# Substitutions in a minibinder against a Clostridiales DUF3786 protein

The surface that the binder covered on its target, a DUF3786 domain-containing protein from a Clostridiales bacterium, combined helices with loops, including those near both ends of the chain. Nonpolar side chains lay there among polar and charged ones.

Target sequence: MKKTIVSNYERLNDEWAKRISGMDIDGLMKKLPELKREGDCLTIRHFARKYAMSLENFAIAAAEDDLPVTSNARLNIYTLLWYSREGAALTGDFKPFESLRGAGPFGPAFKKGVLAPFAAAFSGRTEALLQACEVLGGRRLNISDAGFELSAFDCIPVRYYFWDGDEEFPAQANMLFDMSCTDFIHVESIVTIATEGMRRIAEAAGVSLDRSAF

Starting binder, 72 residues: QKDFDALEEIEYILKENGITIEEAKERFFLFYGLLDFAESVDEDDEDDIEEFFDILYGFVSMFLYYLREERR

Computed backbone of the complex, before any changes:
Amino acid sequence: MKKTIVSNYERLNDEWAKRISGMDIDGLMKKLPELKREGDCLTIRHFARKYAMSLENFAIAAAEDDLPVTSNARLNIYTLLWYSREGAALTGDFKPFESLRGAGPFGPAFKKGVLAPFAAAFSGRTEALLQACEVLGGRRLNISDAGFELSAFDCIPVRYYFWDGDEEFPAQANMLFDMSCTDFIHVESIVTIATEGMRRIAEAAGVSLDRSAF
Amino acid sequence: QKDFDALEEIEYILKENGITIEEAKERFFLFYGLLDFAESVDEDDEDDIEEFFDILYGFVSMFLYYLREERR
Repeated sequence: MKKTIVSNYERLNDEWAKRISGMDIDGLMKKLPELKREGDCLTIRHFARKYAMSLENFAIAAAEDDLPVTSNARLNIYTLLWYSREGAALTGDFKPFESLRGAGPFGPAFKKGVLAPFAAAFSGRTEALLQACEVLGGRRLNISDAGFELSAFDCIPVRYYFWDGDEEFPAQANMLFDMSCTDFIHVESIVTIATEGMRRIAEAAGVSLDRSAF
Repeated sequence: QKDFDALEEIEYILKENGITIEEAKERFFLFYGLLDFAESVDEDDEDDIEEFFDILYGFVSMFLYYLREERR
């Protein structure tokens, strides 16, 4: 017997579309310069993939392909629009998730639900990880076995680090965020950003991900 | 004798910390992800169950942190 599931994230995202419909579009475009108006849509890139939000019903669709839009991608875009602060700016200081303002209590859950599955998926597959991150337009970093910076959004760079394991020690991963990310988006969305980035990397690498916690 | 039910455990642990499910949904959208994750738990796999509780306790800790910040 399998369970028929209506995603709770999809239900949440329908409510978010309604919230965004009441916002000042010109104000959004001023505080988020990466947000572009293209006809009856606003467009934005999220981990290299272009998305379009309709200004009629605020639904989000892919702008350049026919692939499905994940619940995490919708949620990340809506919450960026909602939470971004006017005047927010990158600091250049990158910290692990648990060091972000308000994130410390969730650090262990992030490690177990996000970092560990990522490391497990790419164990023994460092070259596939490097290739995938380049396909996504990542900037190579000279840290770890496969360090890359990807743009979740122009204003939210994410650094993925991976240390492959061996016969004695499992692979490990970490993710670092600019300290300003919680001025652009709610800290909860940093978790869903990390997960969507992980999904995009795995997709580009042809690697299956086990169950995602978020 | 007991049967593991992830949704019942979520409600129980939230209640032990003074939180209702409605409150969690209203204040924390990551809670919706927790609900979706709970649907995927293999109730016969103790490692799955342990992972579920680790994540649930992490969520509760984060929720209580933000609740205290609101009271300042």

All structures came from a model, and the effects on binding were computed from them rather than measured. Each trial was made on the running best and compared with it.

## Trial 1: F29H

Binder F29, in helix 3, lay against target L12, L75, E188 and S189, with a backbone hydrogen bond to E188. Histidine increased predicted affinity and was carried forward. H29 kept that backbone bond, reached target T192 and hydrogen-bonded to S189, suggesting that a polar ring suited this partly polar site.

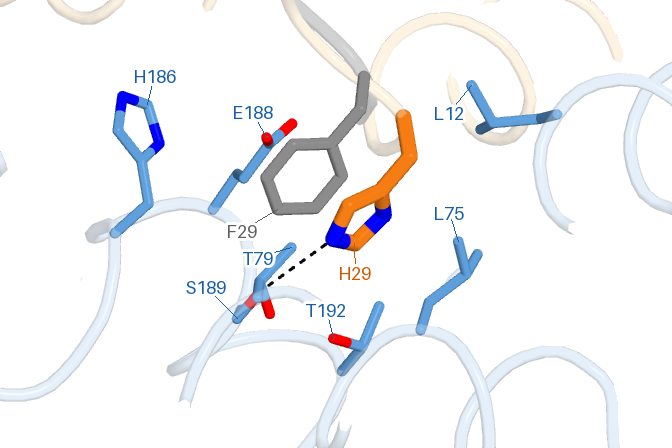
F29H, with the old side chain in gray, the new one in orange and target residues, including L75, E188 and S189, in blue. Here and below, any dashes link polar atoms that lie close in one sampled model; the description keeps to bonds found in a majority of the models.

## Trial 2: E51D

Binder E51, in helix 4, rested against target K112. Shortening it to aspartate was predicted to be damaging, so E51 stayed. D51 formed a salt bridge with K112, but losses elsewhere, including the backbone bond from binder L30 to target E188, may have outweighed it.

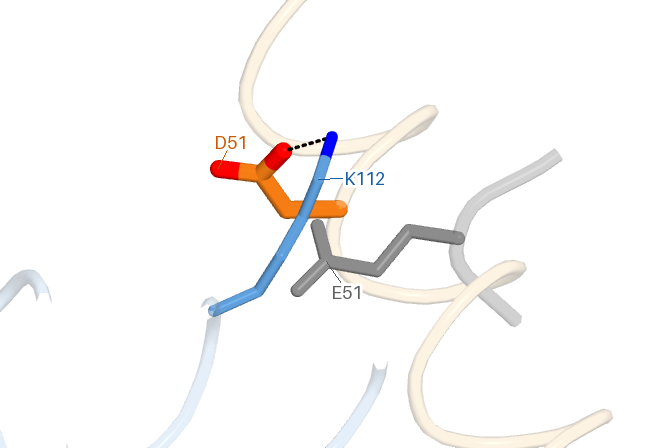
E51D beside target K112.

## Trial 3: L30D

Aspartate replaced binder L30, a helix 3 residue that contacted target E188, V191 and F214 and bonded to E188 through its backbone. By the model, the variant was far less likely to bind, and it was dropped. No reliable pose emerged, plausibly because a carboxylate suited neither the nonpolar patch nor the acidic E188.

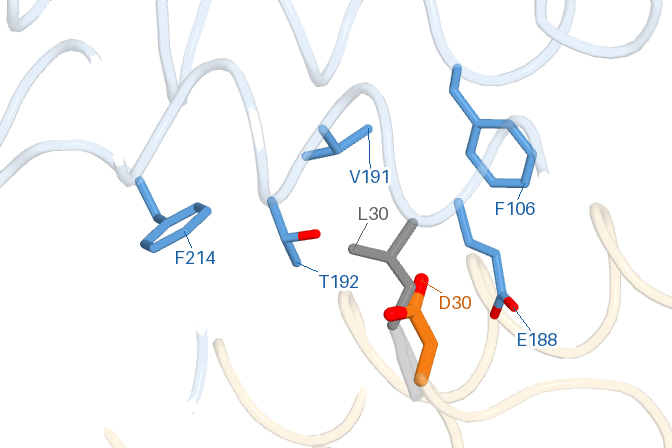
L30D with target F106, E188, V191 and F214.

## Trial 4: H29W

Tryptophan replaced binder H29, which touched target L12, L75, E188 and T192 and hydrogen-bonded to S189. Predicted affinity decreased, and histidine was retained. The larger ring reached target W16, T79, Y83 and H186 but lacked the S189 bond, while binder F28 lost target H186. Polar fit apparently mattered more than added bulk.

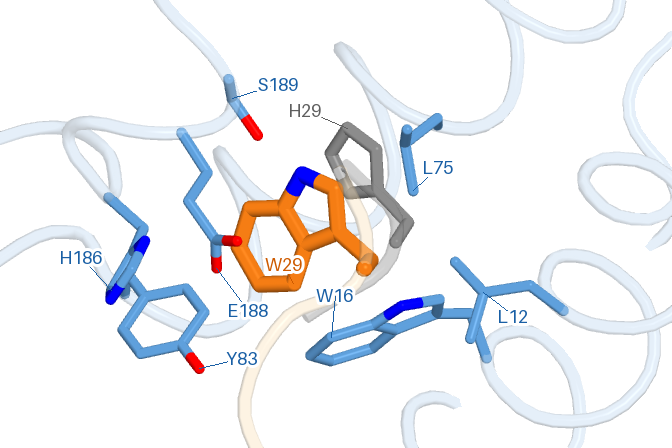
H29W among target W16, L75, Y83, H186 and S189.

## Trial 5: F28R/G58W/Y66S

Binder F28, in the loop before helix 3, lay against target H186 and E188. In helix 4, G58 grazed target P105 and F106, and Y66 contacted target R101, H186 and V187. Substituting arginine, tryptophan and serine, respectively, was predicted to be severely damaging, and none was kept. The model could not place this binder with confidence. Lost aromatic packing or crowding at position 58 could each have contributed.

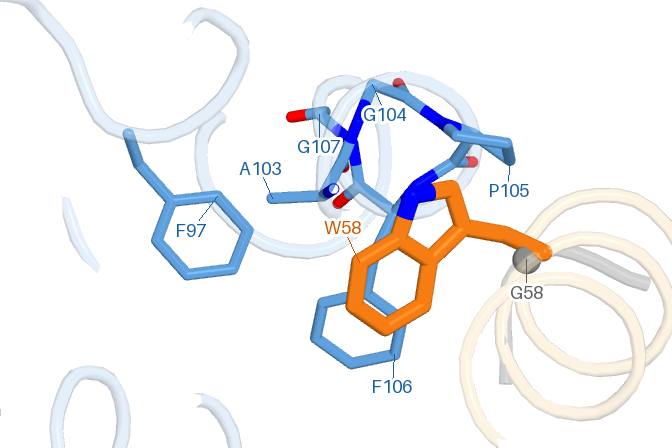
G58W near target P105 and F106, with the variant laid onto the earlier design's pose.

## Trial 6: L30P

Proline replaced binder L30, the partner of target E188, V191 and F214. It was expected to reduce affinity sharply and was discarded. The pose was again uncertain. Proline has no amide hydrogen to donate to E188 and may also have distorted helix 3.

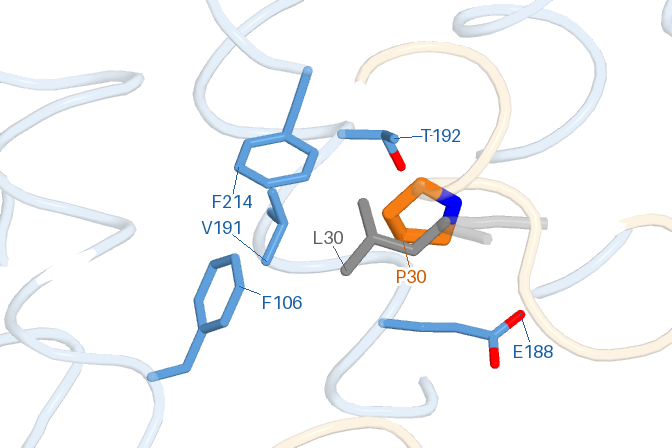
L30P with target E188, V191 and F214.

## Trial 7: D36V/I55V

Binder D36, in helix 3, touched target I5 and formed a salt bridge with R211, while I55, in helix 4, met target A109 and F214. With valine at both positions, the design was less likely to bind, by the model, and was not kept. V36 gave up the salt bridge and met target A213, and V55 no longer reached F214. Either loss could explain the result.

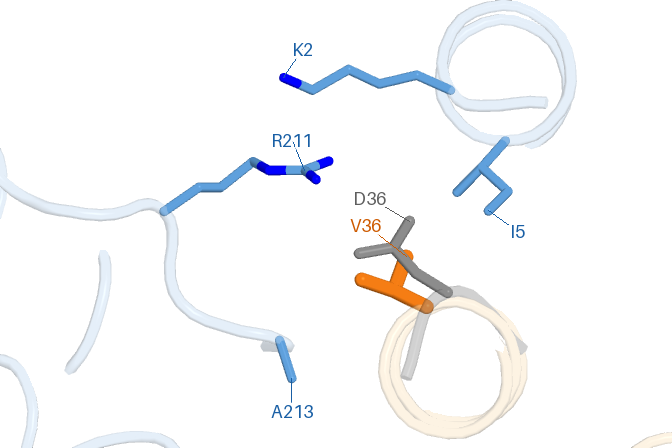
D36V near target I5, R211 and A213.

## Trial 8: F37Y

Binder F37, in helix 3, leaned on target A213. Tyrosine was predicted to be advantageous and entered the running best. Y37 touched the same residue with no new hydrogen bond, so the contacts did not explain the gain.

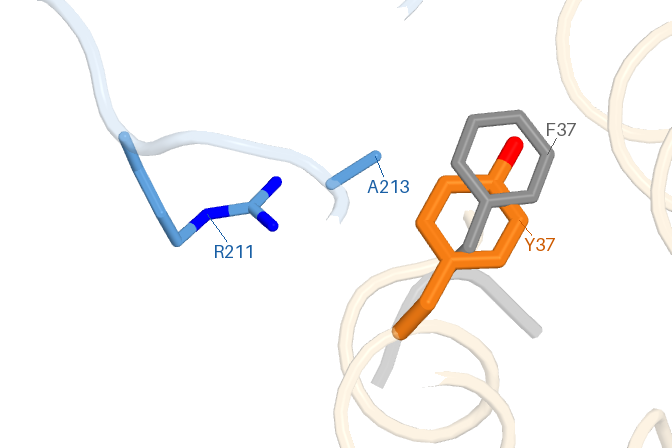
F37Y beside target R211 and A213.

## Trial 9: S61A/Y66Q/R71E

In binder helix 4, S61 touched target P105, R71 had no lasting partner, and Y66 lay across target R101, G102, H186 and V187, bonding to the R101 backbone. Predicted affinity decreased greatly with the three substitutions, which were dropped. A61 only grazed P105, and E71 remained free. Q66 hydrogen-bonded to H186 but lost R101 and G102. Removing the tyrosine was a plausible cause, though it was not tested alone.

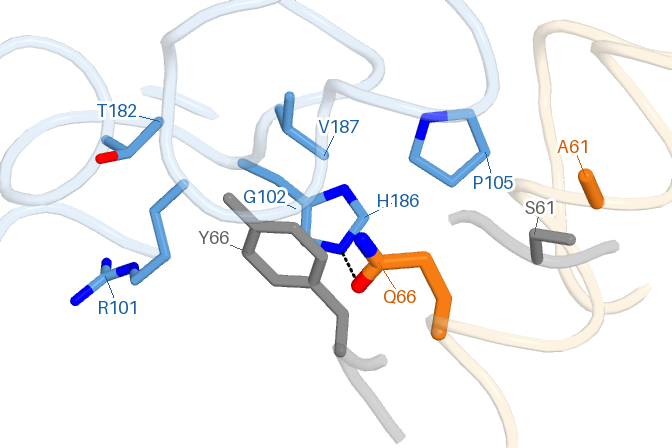
Y66Q and S61A with target R101, P105, H186 and V187.

## Trial 10: R27E/I55L/G58E

Binder R27, in helix 2, brushed target Y83 and E188; I55 contacted target A109 and F214; and G58 grazed target P105 and F106. Together the substitutions were expected to reduce affinity, leaving the running best unchanged. E27 only brushed E188, L55 lost A109, and E58 met target P108 and formed a salt bridge with K112. The binder shifted and its H29 lost the bond to target S189, which may have offset the new charge pair.

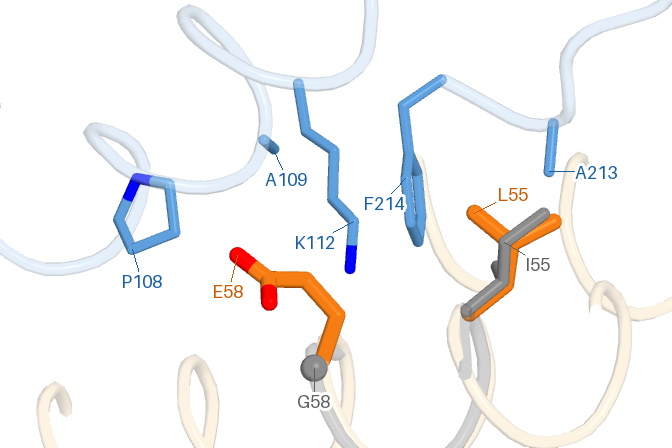
G58E and I55L with target P108, A109, K112 and F214, the old binder laid onto the new pose.

## Trial 11: R27H/Y32H/Y66N

Binder R27 made only glancing contacts, whereas Y32, in helix 3, covered target N8, Y9 and L12, and Y66 spanned the target's R101 and H186 loops. This combination was predicted to be highly damaging and was rejected. H27 remained marginal and H32 kept its partners, but N66 made only a hydrogen bond to the backbone of target G102. Suspicion again fell on the missing ring at position 66, although the other substitutions could have contributed.

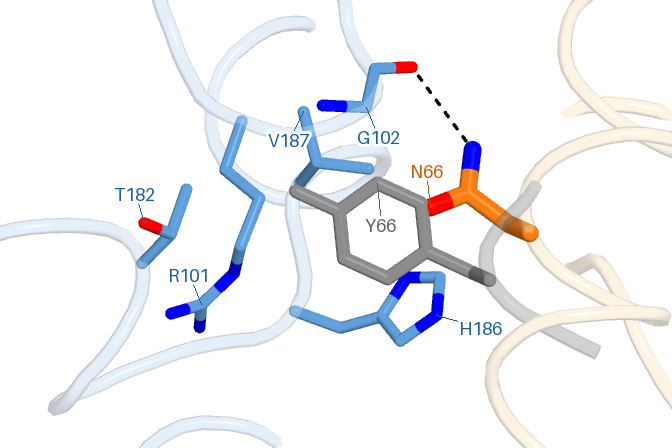
Y66N with target R101, G102, H186 and V187.

## Trial 12: Y65F

Binder Y65, in helix 4, lay against target R101 and G102. Predicted affinity decreased with phenylalanine, so tyrosine stayed. F65 kept both contacts, leaving the apparent value of the hydroxyl unexplained.

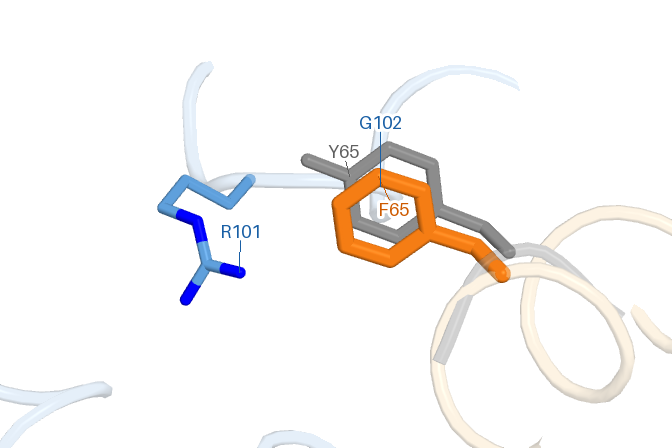
Y65F beside target R101 and G102.

## Trial 13: F28N

Asparagine replaced binder F28, the loop residue resting on target H186 and E188. By the model, binding became much less likely, and F28 was retained. N28 had no lasting contact, and binder L30 and F59 lost target F106. The ring probably helped to seat the surrounding interface as well as supplying its own packing.

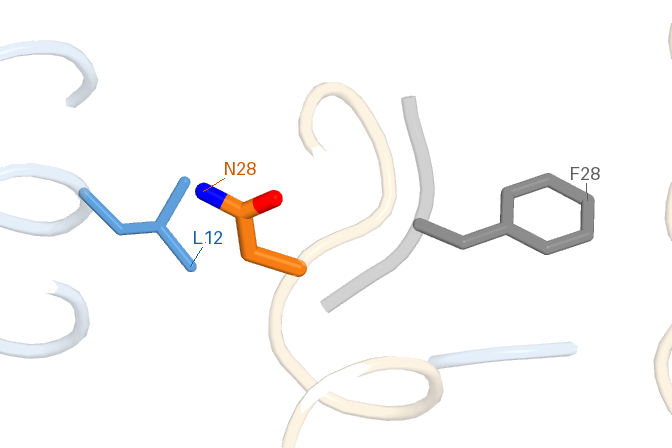
F28N with target L12, the old binder laid onto the new pose.

## Trial 14: E51D/D54E

In binder helix 4, E51 touched target K112, while D54 had no persistent partner in the running best. Exchanging the two acids was expected to enhance affinity, and both substitutions were carried forward. D51 and E54 each formed a salt bridge with K112, and E54 also reached target P108. Because E51D alone had been unfavorable in an earlier background, the gain probably depended on the longer reach of E54 or on the pairing.

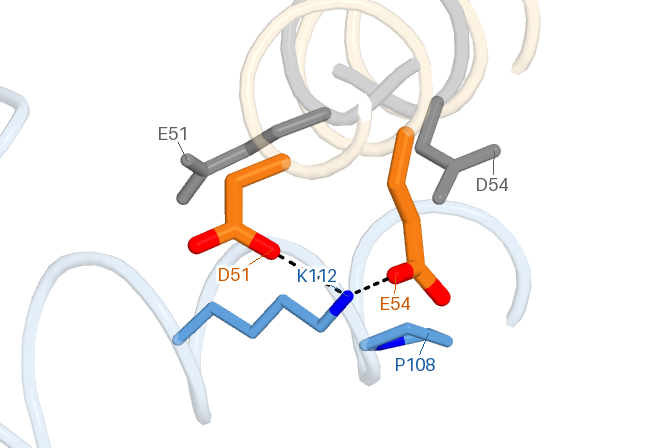
D54E and E51D with target P108 and K112.

## Trial 15: G58S/S61A/M62F

Along binder helix 4, G58 grazed target P105 and F106, S61 touched P105, and M62 contacted target F106 and V187. Predicted affinity increased with these substitutions, and the variant became the running best. S58 hydrogen-bonded to the backbone of target P105 and A109, while A61 only brushed P105. F62 kept the methionine's partners and added target E188. The small hydrogen-bonding side chain and the rigid ring may both have helped, but neither was tested separately.

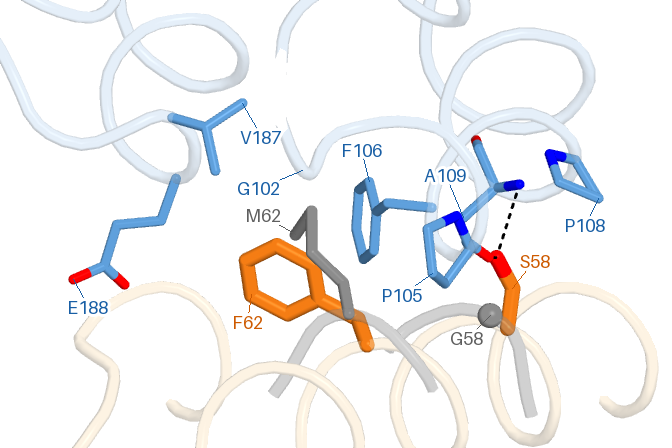
M62F and G58S with target P105, F106, A109, V187 and E188.

## Trial 16: L7F/R68K

Binder L7, in helix 1, skimmed target I5, and R68, in helix 4, had no stable contact. Phenylalanine and lysine were predicted to be tolerated, with essentially no change, and were not adopted. F7 only grazed target K2 and I5 and K68 stayed free, consistent with both being peripheral.

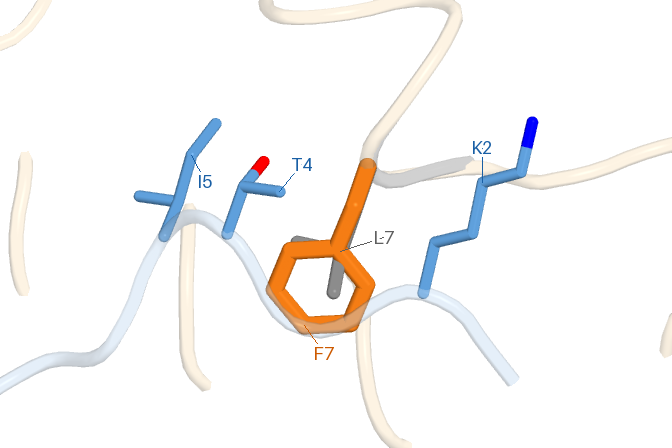
L7F near target K2, T4 and I5.

## Trial 17: F59K

Binder F59, in helix 4, sat against target F106. Lysine was expected to reduce affinity greatly and was not kept. K59 reached target F106 and F214, but binder F28, H29 and L30 lost target H186, T192 and F214, respectively. A charge in this nonpolar cluster probably disturbed the neighboring packing.

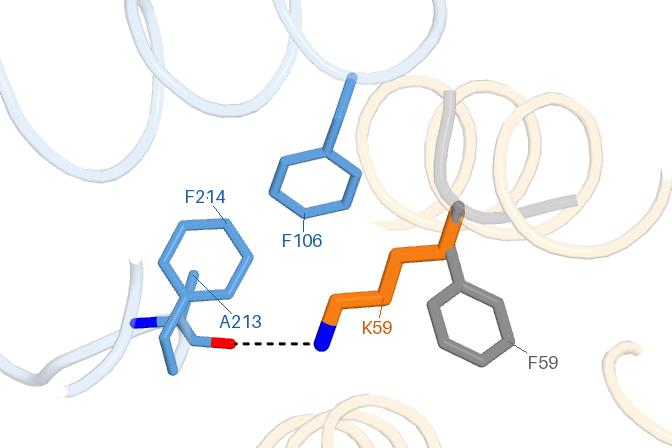
F59K with target F106, A213 and F214.

## Final design: F29H/F37Y/E51D/D54E/G58S/S61A/M62F

The best design overall came from trial 15 and was, by the model, far more likely to bind than the starting binder. Its interface was predicted with confidence.

Final sequence: QKDFDALEEIEYILKENGITIEEAKERFHLFYGLLDYAESVDEDDEDDIEDFFEILYSFVAFFLYYLREERR

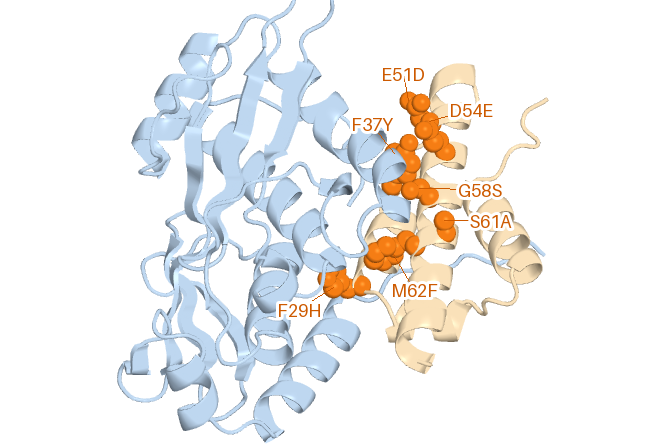
The final complex, with the target in pale blue, the binder in pale orange and side chains that differ from the start as orange spheres.

## What the target wants from a binder

The predictions favored an anchor around target E188, with an aromatic ring at binder position 28, a histidine at 29 bonding to target S189, and a nonpolar residue with a free backbone amide at 30. Along helix 4, they favored phenylalanine at 59 against target F106, and aspartate at 51 paired with glutamate at 54 around target K112. Tyrosine was preferred to phenylalanine at 37 and 65, for unclear reasons. Support for binder D36, I55, S58, F62 and Y66 came only from combined substitutions.

The predictions disfavored aspartate or proline at 30, lysine at 59, tryptophan at 29, loss of the ring at 28, and every combination that removed Y66. An extra contact or salt bridge was not enough when the variant also loosened the anchor at positions 28 to 30.